The target is a DUF6894 domain-containing protein from an unclassified Rhizobium, or possibly one domain of it.

Target sequence: MARYFFHIREDDQIEEDLEGIDLPNLAAVQEEALQAAREIVAELVVQGEQIGKKRFEIVDENGDIIAVYPISAVVK

Starting nanobody, numbered sequentially along the chain: EVQLVESGGGLVQPGGSLRLSCAASGGTGRIYSMGWFRQAPGKEREFVAAIRWSSGYTAYADSVKGRFTISADNSKNTAYLQMNSLKPEDTAVYYCAKRVILSNRDWGQGTLVTVSS

Here is the predicted structure of the unmutated complex.
């Protein structure tokens, strides 16, 4: 188990994840990122907002970016 | 409009237990996560615990791990924080937080927890 922070970046703006999430391995990180992106896209559609260039920047407890996933990737 | 109704704070002796509740009502957005932050006098608000609503994965600050347990009742849009083995350093105002989209966080009014002998 390690804690990972799922920040959302779009251009020079960042929404910081102040909570993090404890996950057992990198496969769980990828699975959670996919699920979270689907939820975010669904909510953006309901609100009439565009997905834009939003992406997850997933950071470990040391502050290192360990993965980046475009949120739009779940549409295709 | 979103409302967060917090309850369960109070005065307790060291080693005691309290259970906080936070019920979310109103609003049309899907809950991404719910959790608690706390702020002691003269300190910055700090993360305590959170639960990812759909997956059930949790996160805890190191200072509370093993003593606090967060849980959720999704059918009631309610999160619970069970606080055991309370210490004087846990004294703070505890704020419930709800996230819908990651850029949008709603806060409760806060509930005071005092741990004093």
């Amino acid at each position: 188990m390690a804690r990972y922070f799922f920040h959302i970046r779009e251009d020079d703006q960042i929404e910081e994840d102040l909570e993090g999430i404890d996950l057992p391995n990198l496969a769980a990180v990828q699975e959670e990122a996919l699920q979270a992106a689907r939820e975010i896209v669904a909510e953006l559609v309901v609100q009439g907002e565009q997905i834009g260039k939003k992406r997850f920047e997933i950071v470990d407890e040391n502050g290192d970016i360990i993965a980046v996933y475009p949120i739009s990737a779940v549409v295709k | 409009e979103v409302q967060l109704v917090e309850s369960g704070g109070g005065l307790v002796q060291p080693g005691g237990s309290l259970r906080l509740s936070c019920a979310a009502s109103g609003g049309t957005g899907r809950i991404y996560s719910m959790g608690w932050f706390r702020q002691a006098p003269g300190k910055e608000r700090e993360f305590v615990a959170a639960i990812r609503w759909s997956s059930g994965y949790t996160a805890y600050a190191d200072s509370v791990k093993g003593r606090f347990t967060i849980s959720a009742d999704n059918s009631k849009n309610t999160a619970y924080l069970q606080m055991n083995s309370l210490k004087p350093e846990d004294t703070a105002v505890y704020y419930c937080a709800k996230r819908v989209i990651l850029s949008n966080r709603d806060w409760g009014q806060g509930t005071l927890v005092t741990v004093s002998s």

All structures and effects on binding described here are computed predictions, not measurements.

## Variant 1: Tyr32Lys

The binder's Tyr32, in CDR1, only grazed target Ala36 and Glu39. Applied to the starting design, Tyr32Lys was predicted to be highly detrimental to binding. The complex could not be modelled reliably, and such slight original contacts did not explain the loss. The ring may have supported the binder's own loops.

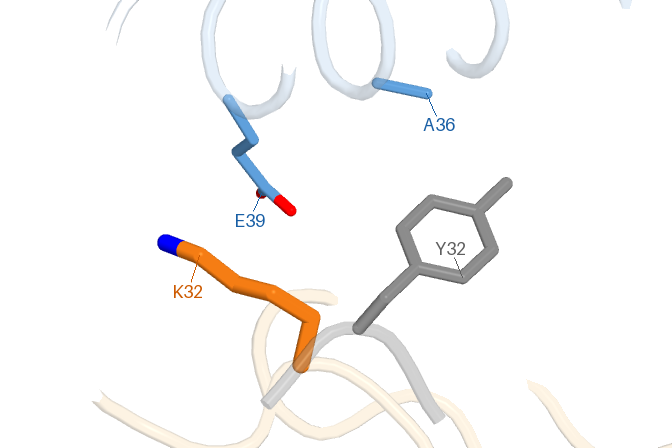
Tyr32Lys overlaid on the earlier pose near target Ala36 and Glu39, with the old side chain gray, the new one orange and target residues blue. Each close-up shows one of several predicted models, with close polar atoms joined by dashes; the description keeps to bonds found in a majority of the models.

## Variant 2: Arg52His and Tyr57Lys

In CDR2, Arg52 formed salt bridges with target Glu32 and Glu39, while Tyr57 rested against target Ile21 and Leu23. Binding-wise, the Arg52His/Tyr57Lys variant was predicted to be impaired. No dependable pose emerged. Histidine, shorter and mostly uncharged, probably could not replace the bridges, although either change could have been responsible.

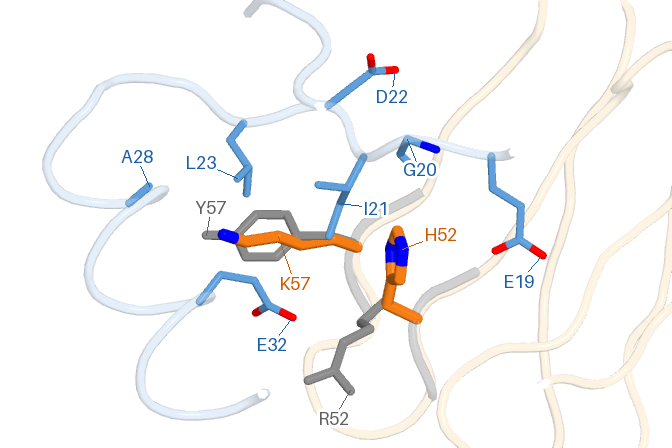
Arg52His and Tyr57Lys overlaid on the earlier pose near target Ile21, Leu23 and Glu32.

## Variant 3: Ser103Gly and Arg105Tyr

Both CDR3 residues made only marginal contact, Ser103 with target Glu15 and Arg105 with target Leu18 and Glu19. The predicted binding verdict for Ser103Gly with Arg105Tyr was a large improvement, and both changes were carried forward.

Gly103 remained peripheral, whereas Tyr105 lay against target Leu18 and Glu19 and hydrogen-bonded to the Leu18 backbone. Tyrosine can cover a nonpolar surface while satisfying a polar group, which offered a plausible reason, but neither change was tested alone.

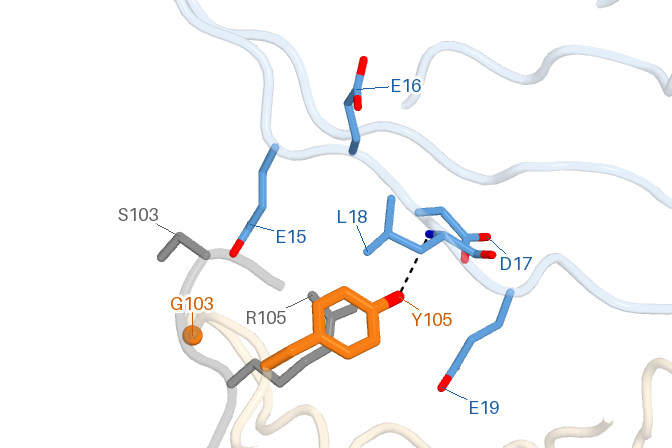
Ser103Gly and Arg105Tyr beside the target segment from Glu15 to Glu19.

## Variant 4: Ala59Leu and Arg99Tyr

Ala59, in CDR2, sat against target Ile21, and Arg99, in CDR3, brushed target Glu15, Glu16 and Asp17. Once Ala59Leu and Arg99Tyr were introduced, the nanobody became a much weaker binder in the prediction. Its placement was uncertain. Crowding at position 59 and loss of positive charge beside an acidic loop were both possible causes.

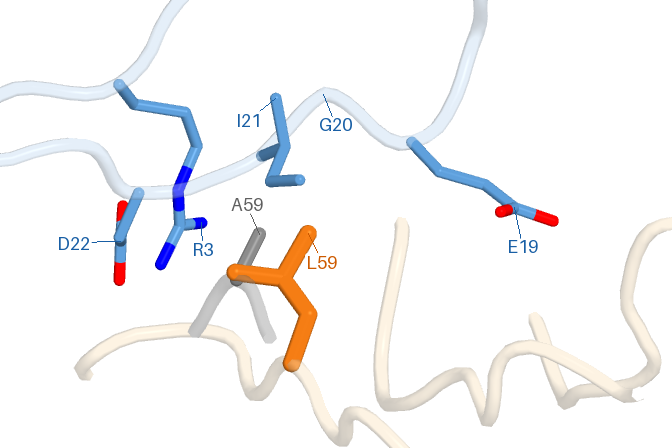
Ala59Leu near target Arg3, Glu19 and Ile21.

## Variant 5: Thr58Met

The backbone of the binder's Thr58 hydrogen-bonded to that of target Asp22. Engineered into the best design so far, Thr58Met loosened predicted binding. The hydrogen bond survived, so the contacts did not explain the result. Threonine's branched side chain favors an extended backbone and may have steadied this pairing.

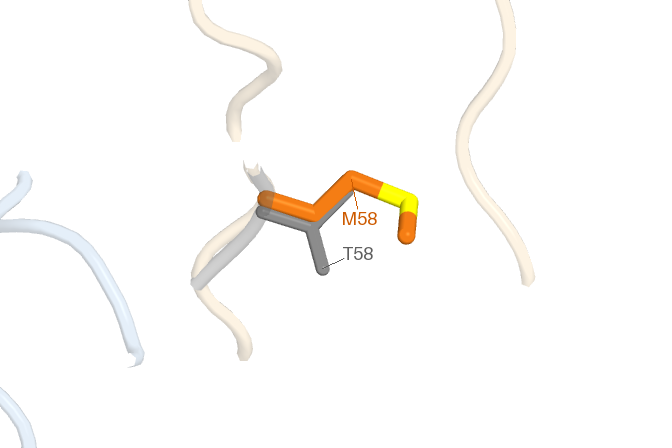
Thr58Met, with no target residue close enough to be drawn.

## Variant 6: Thr58Leu and Ala59Tyr

Thr58 paired with the backbone of target Asp22, and its neighbor Ala59 touched target Ile21. Applied together, Thr58Leu and Ala59Tyr were predicted to be strongly detrimental. No trustworthy arrangement was found. A large ring where the backbones approached so closely may have held them apart, though the leucine could also have contributed.

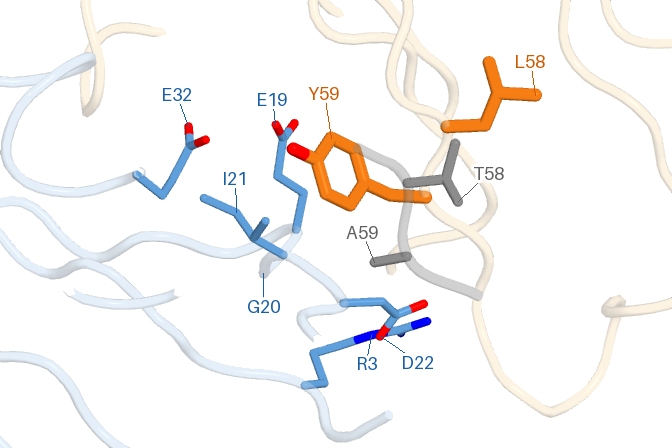
Thr58Leu and Ala59Tyr near target Arg3, Ile21 and Asp22.

## Variant 7: Arg52Tyr

The binder's Arg52 lay across target Ile21 and bridged target Glu32 and Glu39. Binding-wise, the Arg52Tyr variant was predicted to be severely impaired.

Tyr52 contacted target Gly20 and Ile21 and hydrogen-bonded to Glu19 and the Gly20 backbone. However, both salt bridges disappeared, as did a hydrogen bond from binder Ser55 to target Glu32. The new neutral contacts apparently could not replace the charged links to the helix.

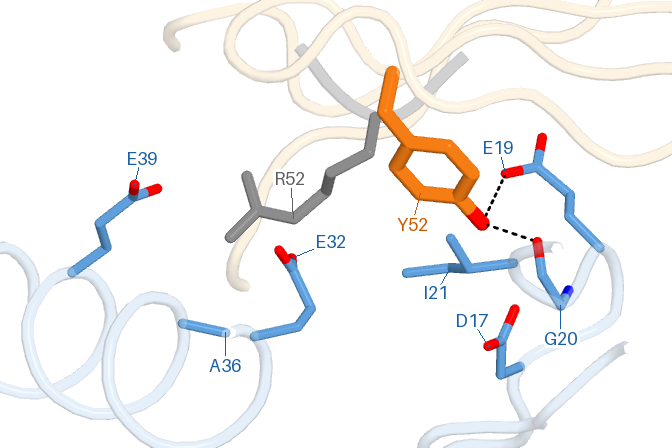
Arg52Tyr among target Glu19, Gly20, Ile21, Glu32 and Glu39.

## Variant 8: Arg52Leu

Arg52, with its nonpolar contact to target Ile21 and its bridges to Glu32 and Glu39, was next changed to leucine. The predicted verdict for Arg52Leu was greatly worsened binding. The binder could not be placed with confidence. Leucine offered nothing to the glutamates, and the three replacements tried here together suggested a need for arginine's reach and charge.

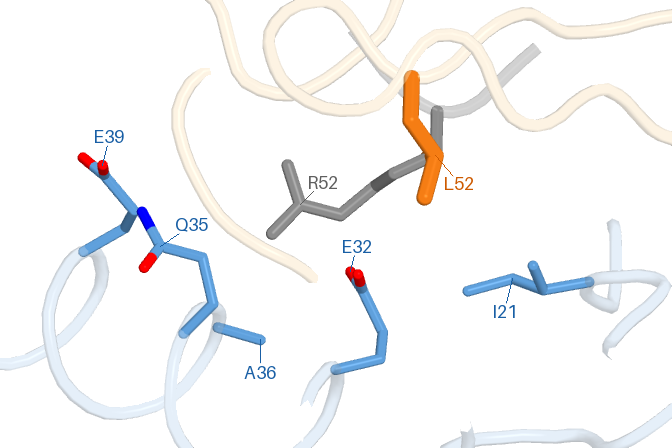
Arg52Leu near target Ile21, Glu32 and Glu39.

## Variant 9: Arg99Asn

The binder's Arg99 lay at the fringe of target Glu15, Glu16 and Asp17. Once Arg99Asn was introduced, the design became a far weaker predicted binder. Asn99 made no consistent contact with the target. The loss exceeded what the old contacts suggested, perhaps because a positive charge attracts an acidic loop even without close contact.

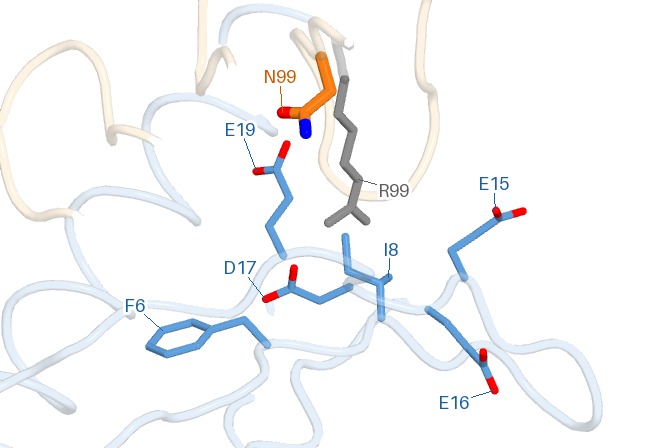
Arg99Asn near target Glu15, Glu16, Asp17 and Glu19.

## Variant 10: Tyr32Arg and Ala59Lys

In the best design so far, Tyr32 rested against target Ala36, and Ala59 against target Ile21. Engineered into it, Tyr32Arg and Ala59Lys sharply loosened predicted binding. The model yielded no reliable complex. Although the target was acidic, added positive charge seemed insufficient where it displaced a nonpolar contact. The two effects could not be separated.

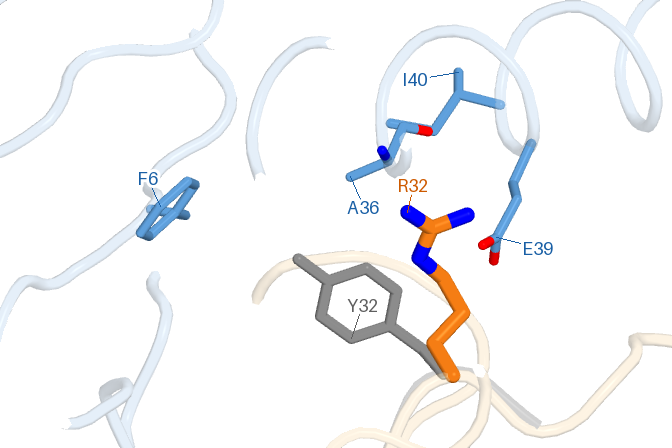
Tyr32Arg overlaid on the earlier pose near target Ala36, Glu39 and Ile40.

## Variant 11: Ala50Asp and Tyr57Phe

Ala50, in CDR2, touched target Glu19, while Tyr57 covered target Ile21 and Leu23. Applied to this binder, Ala50Asp with Tyr57Phe was predicted to be very detrimental. The pose was left unresolved. Phenylalanine retained the ring, so repulsion between the new aspartate and target Glu19 was the likelier, though unproven, cause.

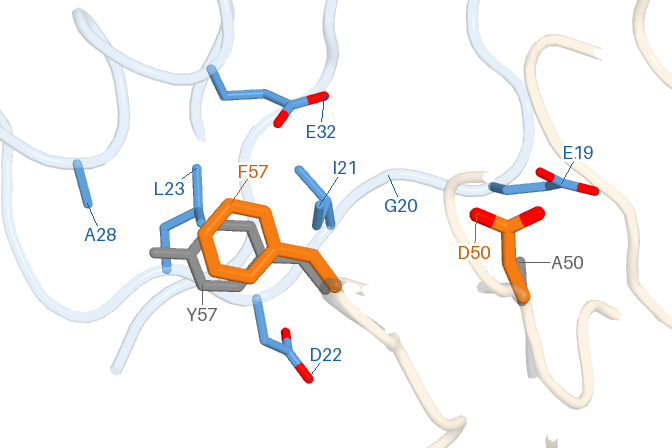
Ala50Asp and Tyr57Phe near target Glu19, Ile21 and Leu23.

## Variant 12: Ala50Arg and Tyr57Glu

The same residues, Ala50 beside target Glu19 and Tyr57 over target Ile21 and Leu23, were changed to arginine and glutamate. Binding-wise, this variant was predicted to be greatly impaired. It had no well-defined pose. Arg50 may have been too large despite its complementary charge, and Glu57 may have been repelled by target Glu32.

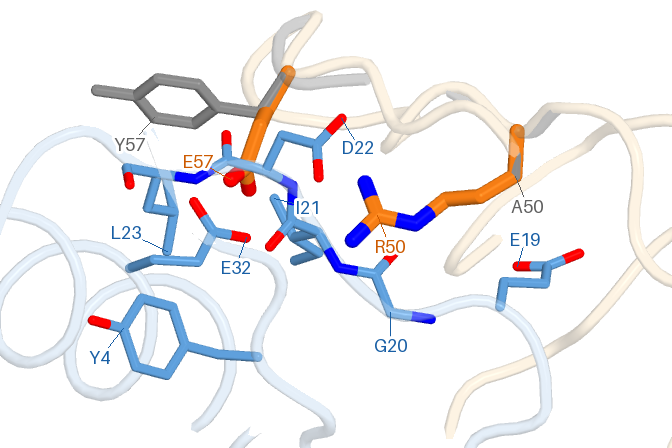
Ala50Arg and Tyr57Glu overlaid on the earlier pose near target Glu19, Ile21, Leu23 and Glu32.

## Variant 13: Tyr57Arg

Tyr57, the binder's contact with target Ile21 and Leu23, was now changed alone. The predicted verdict for Tyr57Arg was improved binding, and this variant became the best design so far.

Arg57 kept both nonpolar contacts and added salt bridges to target Glu31 and Glu32. Binder Ser54 also gained a hydrogen bond to target Gln35, and binder Ala59 a contact with target Arg3. Arginine probably suited the site because its hydrocarbon stem could cover the nonpolar patch while its charged tip reached the acids beyond.

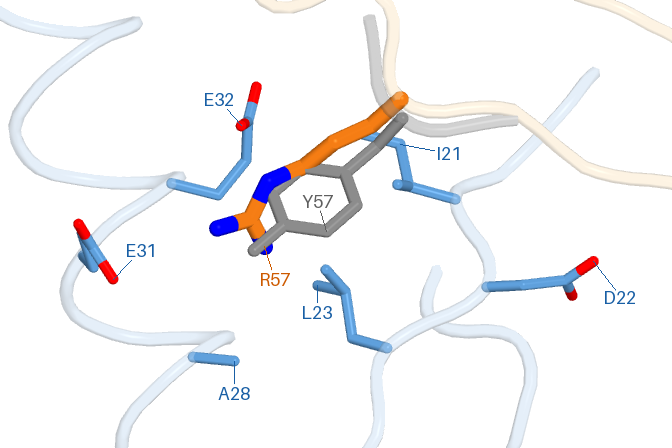
Tyr57Arg beside target Ile21, Leu23, Glu31 and Glu32.

## Variant 14: Ile101Phe

Ile101, in CDR3, nestled against Glu39, Ile40 and Glu43 of the target helix. Once Ile101Phe was introduced, the nanobody became a weaker binder in the model. Phe101 touched the same residues, so the contacts gave no clear explanation. A flat ring may have fitted less well than a compact, branched chain.

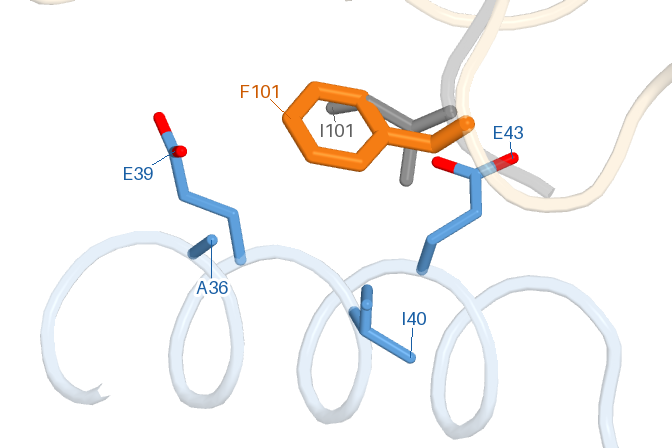
Ile101Phe against target Glu39, Ile40 and Glu43.

## Variant 15: Ala59Gly and Tyr105Asp

Ala59 touched target Arg3 and Ile21, while Tyr105 covered target Leu18 and Glu19 and hydrogen-bonded to the Leu18 backbone. Engineered into the best design so far, Ala59Gly and Tyr105Asp greatly loosened predicted binding. No binding mode could be assigned with confidence. Both changes removed contact surface, and the aspartate may also have repelled target Glu19.

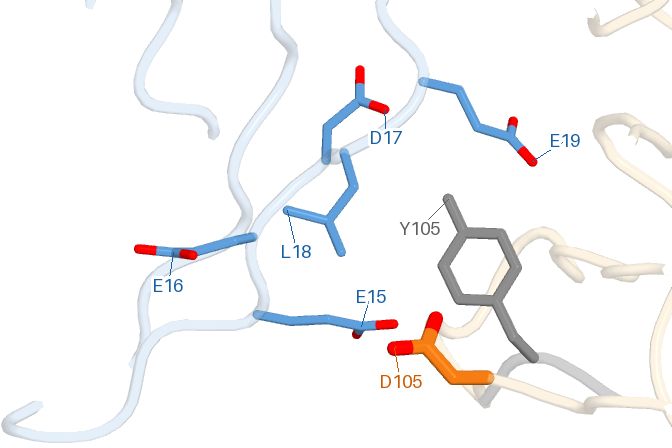
Tyr105Asp near target Asp17, Leu18 and Glu19.

## Variant 16: Leu102Trp and Tyr105Glu

Leu102, in CDR3, lay against target Ile40, Glu43 and Leu44, and Tyr105 against target Leu18 and Glu19. Applied together, Leu102Trp and Tyr105Glu were predicted to be highly detrimental.

Trp102 reached target Lys54 but lost Ile40, and Glu105 put a negative charge close to target Glu19. Binder Arg57 lost its bridge to target Glu31, while binder Arg99 exchanged a bridge to target Glu15 for bridges to Asp17 and Glu19. Poorer fit and charge repulsion could both have contributed.

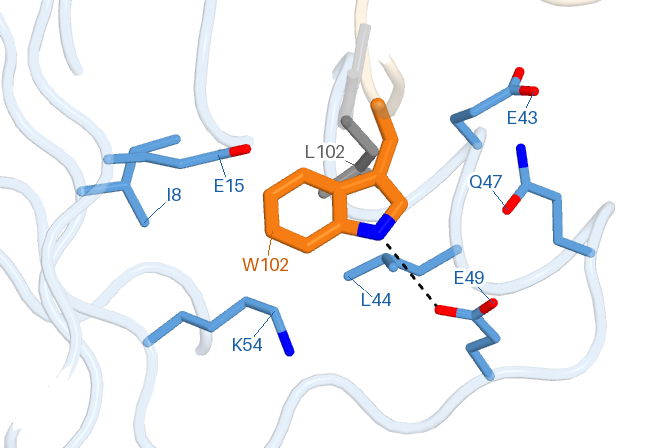
Leu102Trp near target Glu43, Leu44 and Lys54.

## Variant 17: Ala59Leu

The binder's Ala59, lying against target Arg3 and Ile21, was changed to leucine, this time alone. Binding-wise, the Ala59Leu variant was predicted to be badly impaired.

Leu59 touched target Arg3, Glu19 and Gly20. Binder Arg99 gained a bridge to target Asp17, but binder Phe37, Phe47 and Arg52 lost their contacts with target Glu19, Arg3 and Ile21, respectively. The larger side chain apparently wedged the surfaces apart.

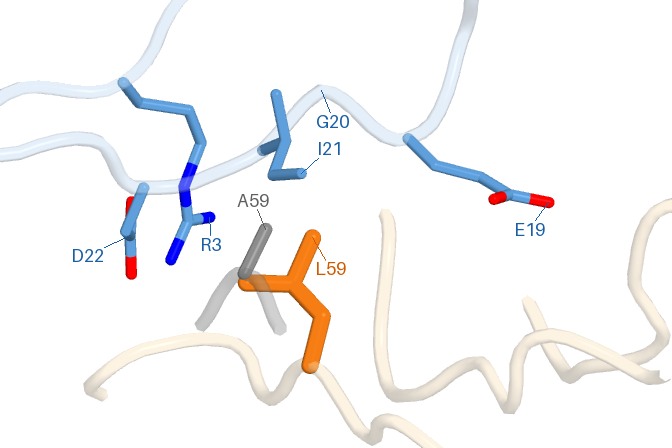
Ala59Leu among target Arg3, Glu19, Gly20 and Ile21.

## Variant 18: Arg30Ser and Leu102Gly

Arg30, in CDR1, bridged target Glu43 and hydrogen-bonded to the backbone of target Glu39. Leu102 contacted target Ile40, Glu43 and Leu44. The predicted verdict for Arg30Ser with Leu102Gly was worsened binding. Ser30 still hydrogen-bonded to target Glu43, but Gly102 only skimmed target Glu15. Losing the leucine's nonpolar contacts was a plausible cause, though the salt bridge went too.

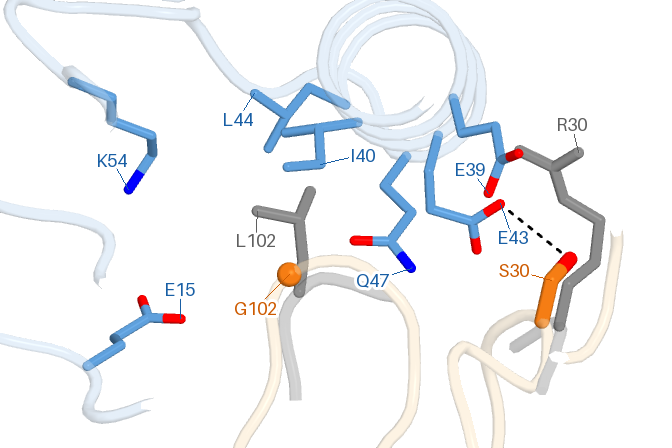
Arg30Ser and Leu102Gly near target Glu15, Ile40, Glu43 and Leu44.

## Variant 19: Arg30Ile

Arg30, linked to target Glu43 and the Glu39 backbone, was changed alone. Once Arg30Ile was introduced, the design was predicted to be neither an appreciably tighter nor a weaker binder, and the change was not kept. Ile30 made only glancing contact with target Glu43. The arginine's bonds thus seemed dispensable, which pointed toward Leu102Gly as the source of the previous loss.

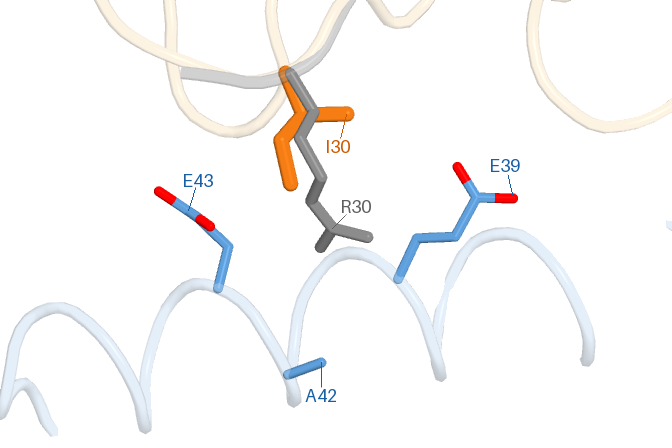
Arg30Ile near target Glu39, Ala42 and Glu43.

## What the predictions favored

The best design overall was variant 13, carrying Tyr57Arg, Ser103Gly and Arg105Tyr. It was predicted to bind far better than the starting nanobody, with moderate confidence in the modelled interface.

Final sequence: EVQLVESGGGLVQPGGSLRLSCAASGGTGRIYSMGWFRQAPGKEREFVAAIRWSSGRTAYADSVKGRFTISADNSKNTAYLQMNSLKPEDTAVYYCAKRVILGNYDWGQGTLVTVSS

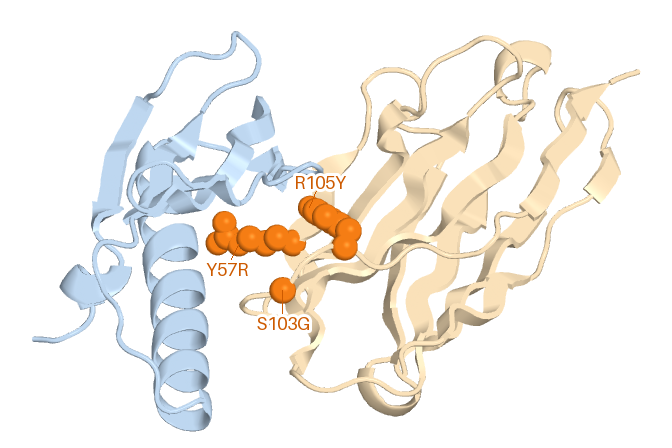
The final complex, with the target pale blue, the binder pale orange and the changed side chains shown as orange spheres.

The predictions favored long, positive side chains facing the target's acidic patches: binder Arg52 and Arg57 toward target Glu31, Glu32 and Glu39, and binder Arg99 toward the loop at target Glu15. Not every salt bridge mattered equally, since binder Arg30 could be replaced.

Along the target's Glu19 to Asp22 segment, they favored alanine at binder positions 50 and 59 and threonine at 58, preserving close backbone pairing. Branched nonpolar residues at binder positions 101 and 102 suited the helix around target Ile40 and Leu44. Tyrosine was favored at 32, near target Ala36, and at 105, over target Leu18, although the evidence for positions 50, 102 and 105 came only from paired changes.

The predictions argued against extra bulk at binder position 59, larger rings at 101 or 102, acidic side chains near target Glu19, and removal of the positive charge at binder position 52 or 99.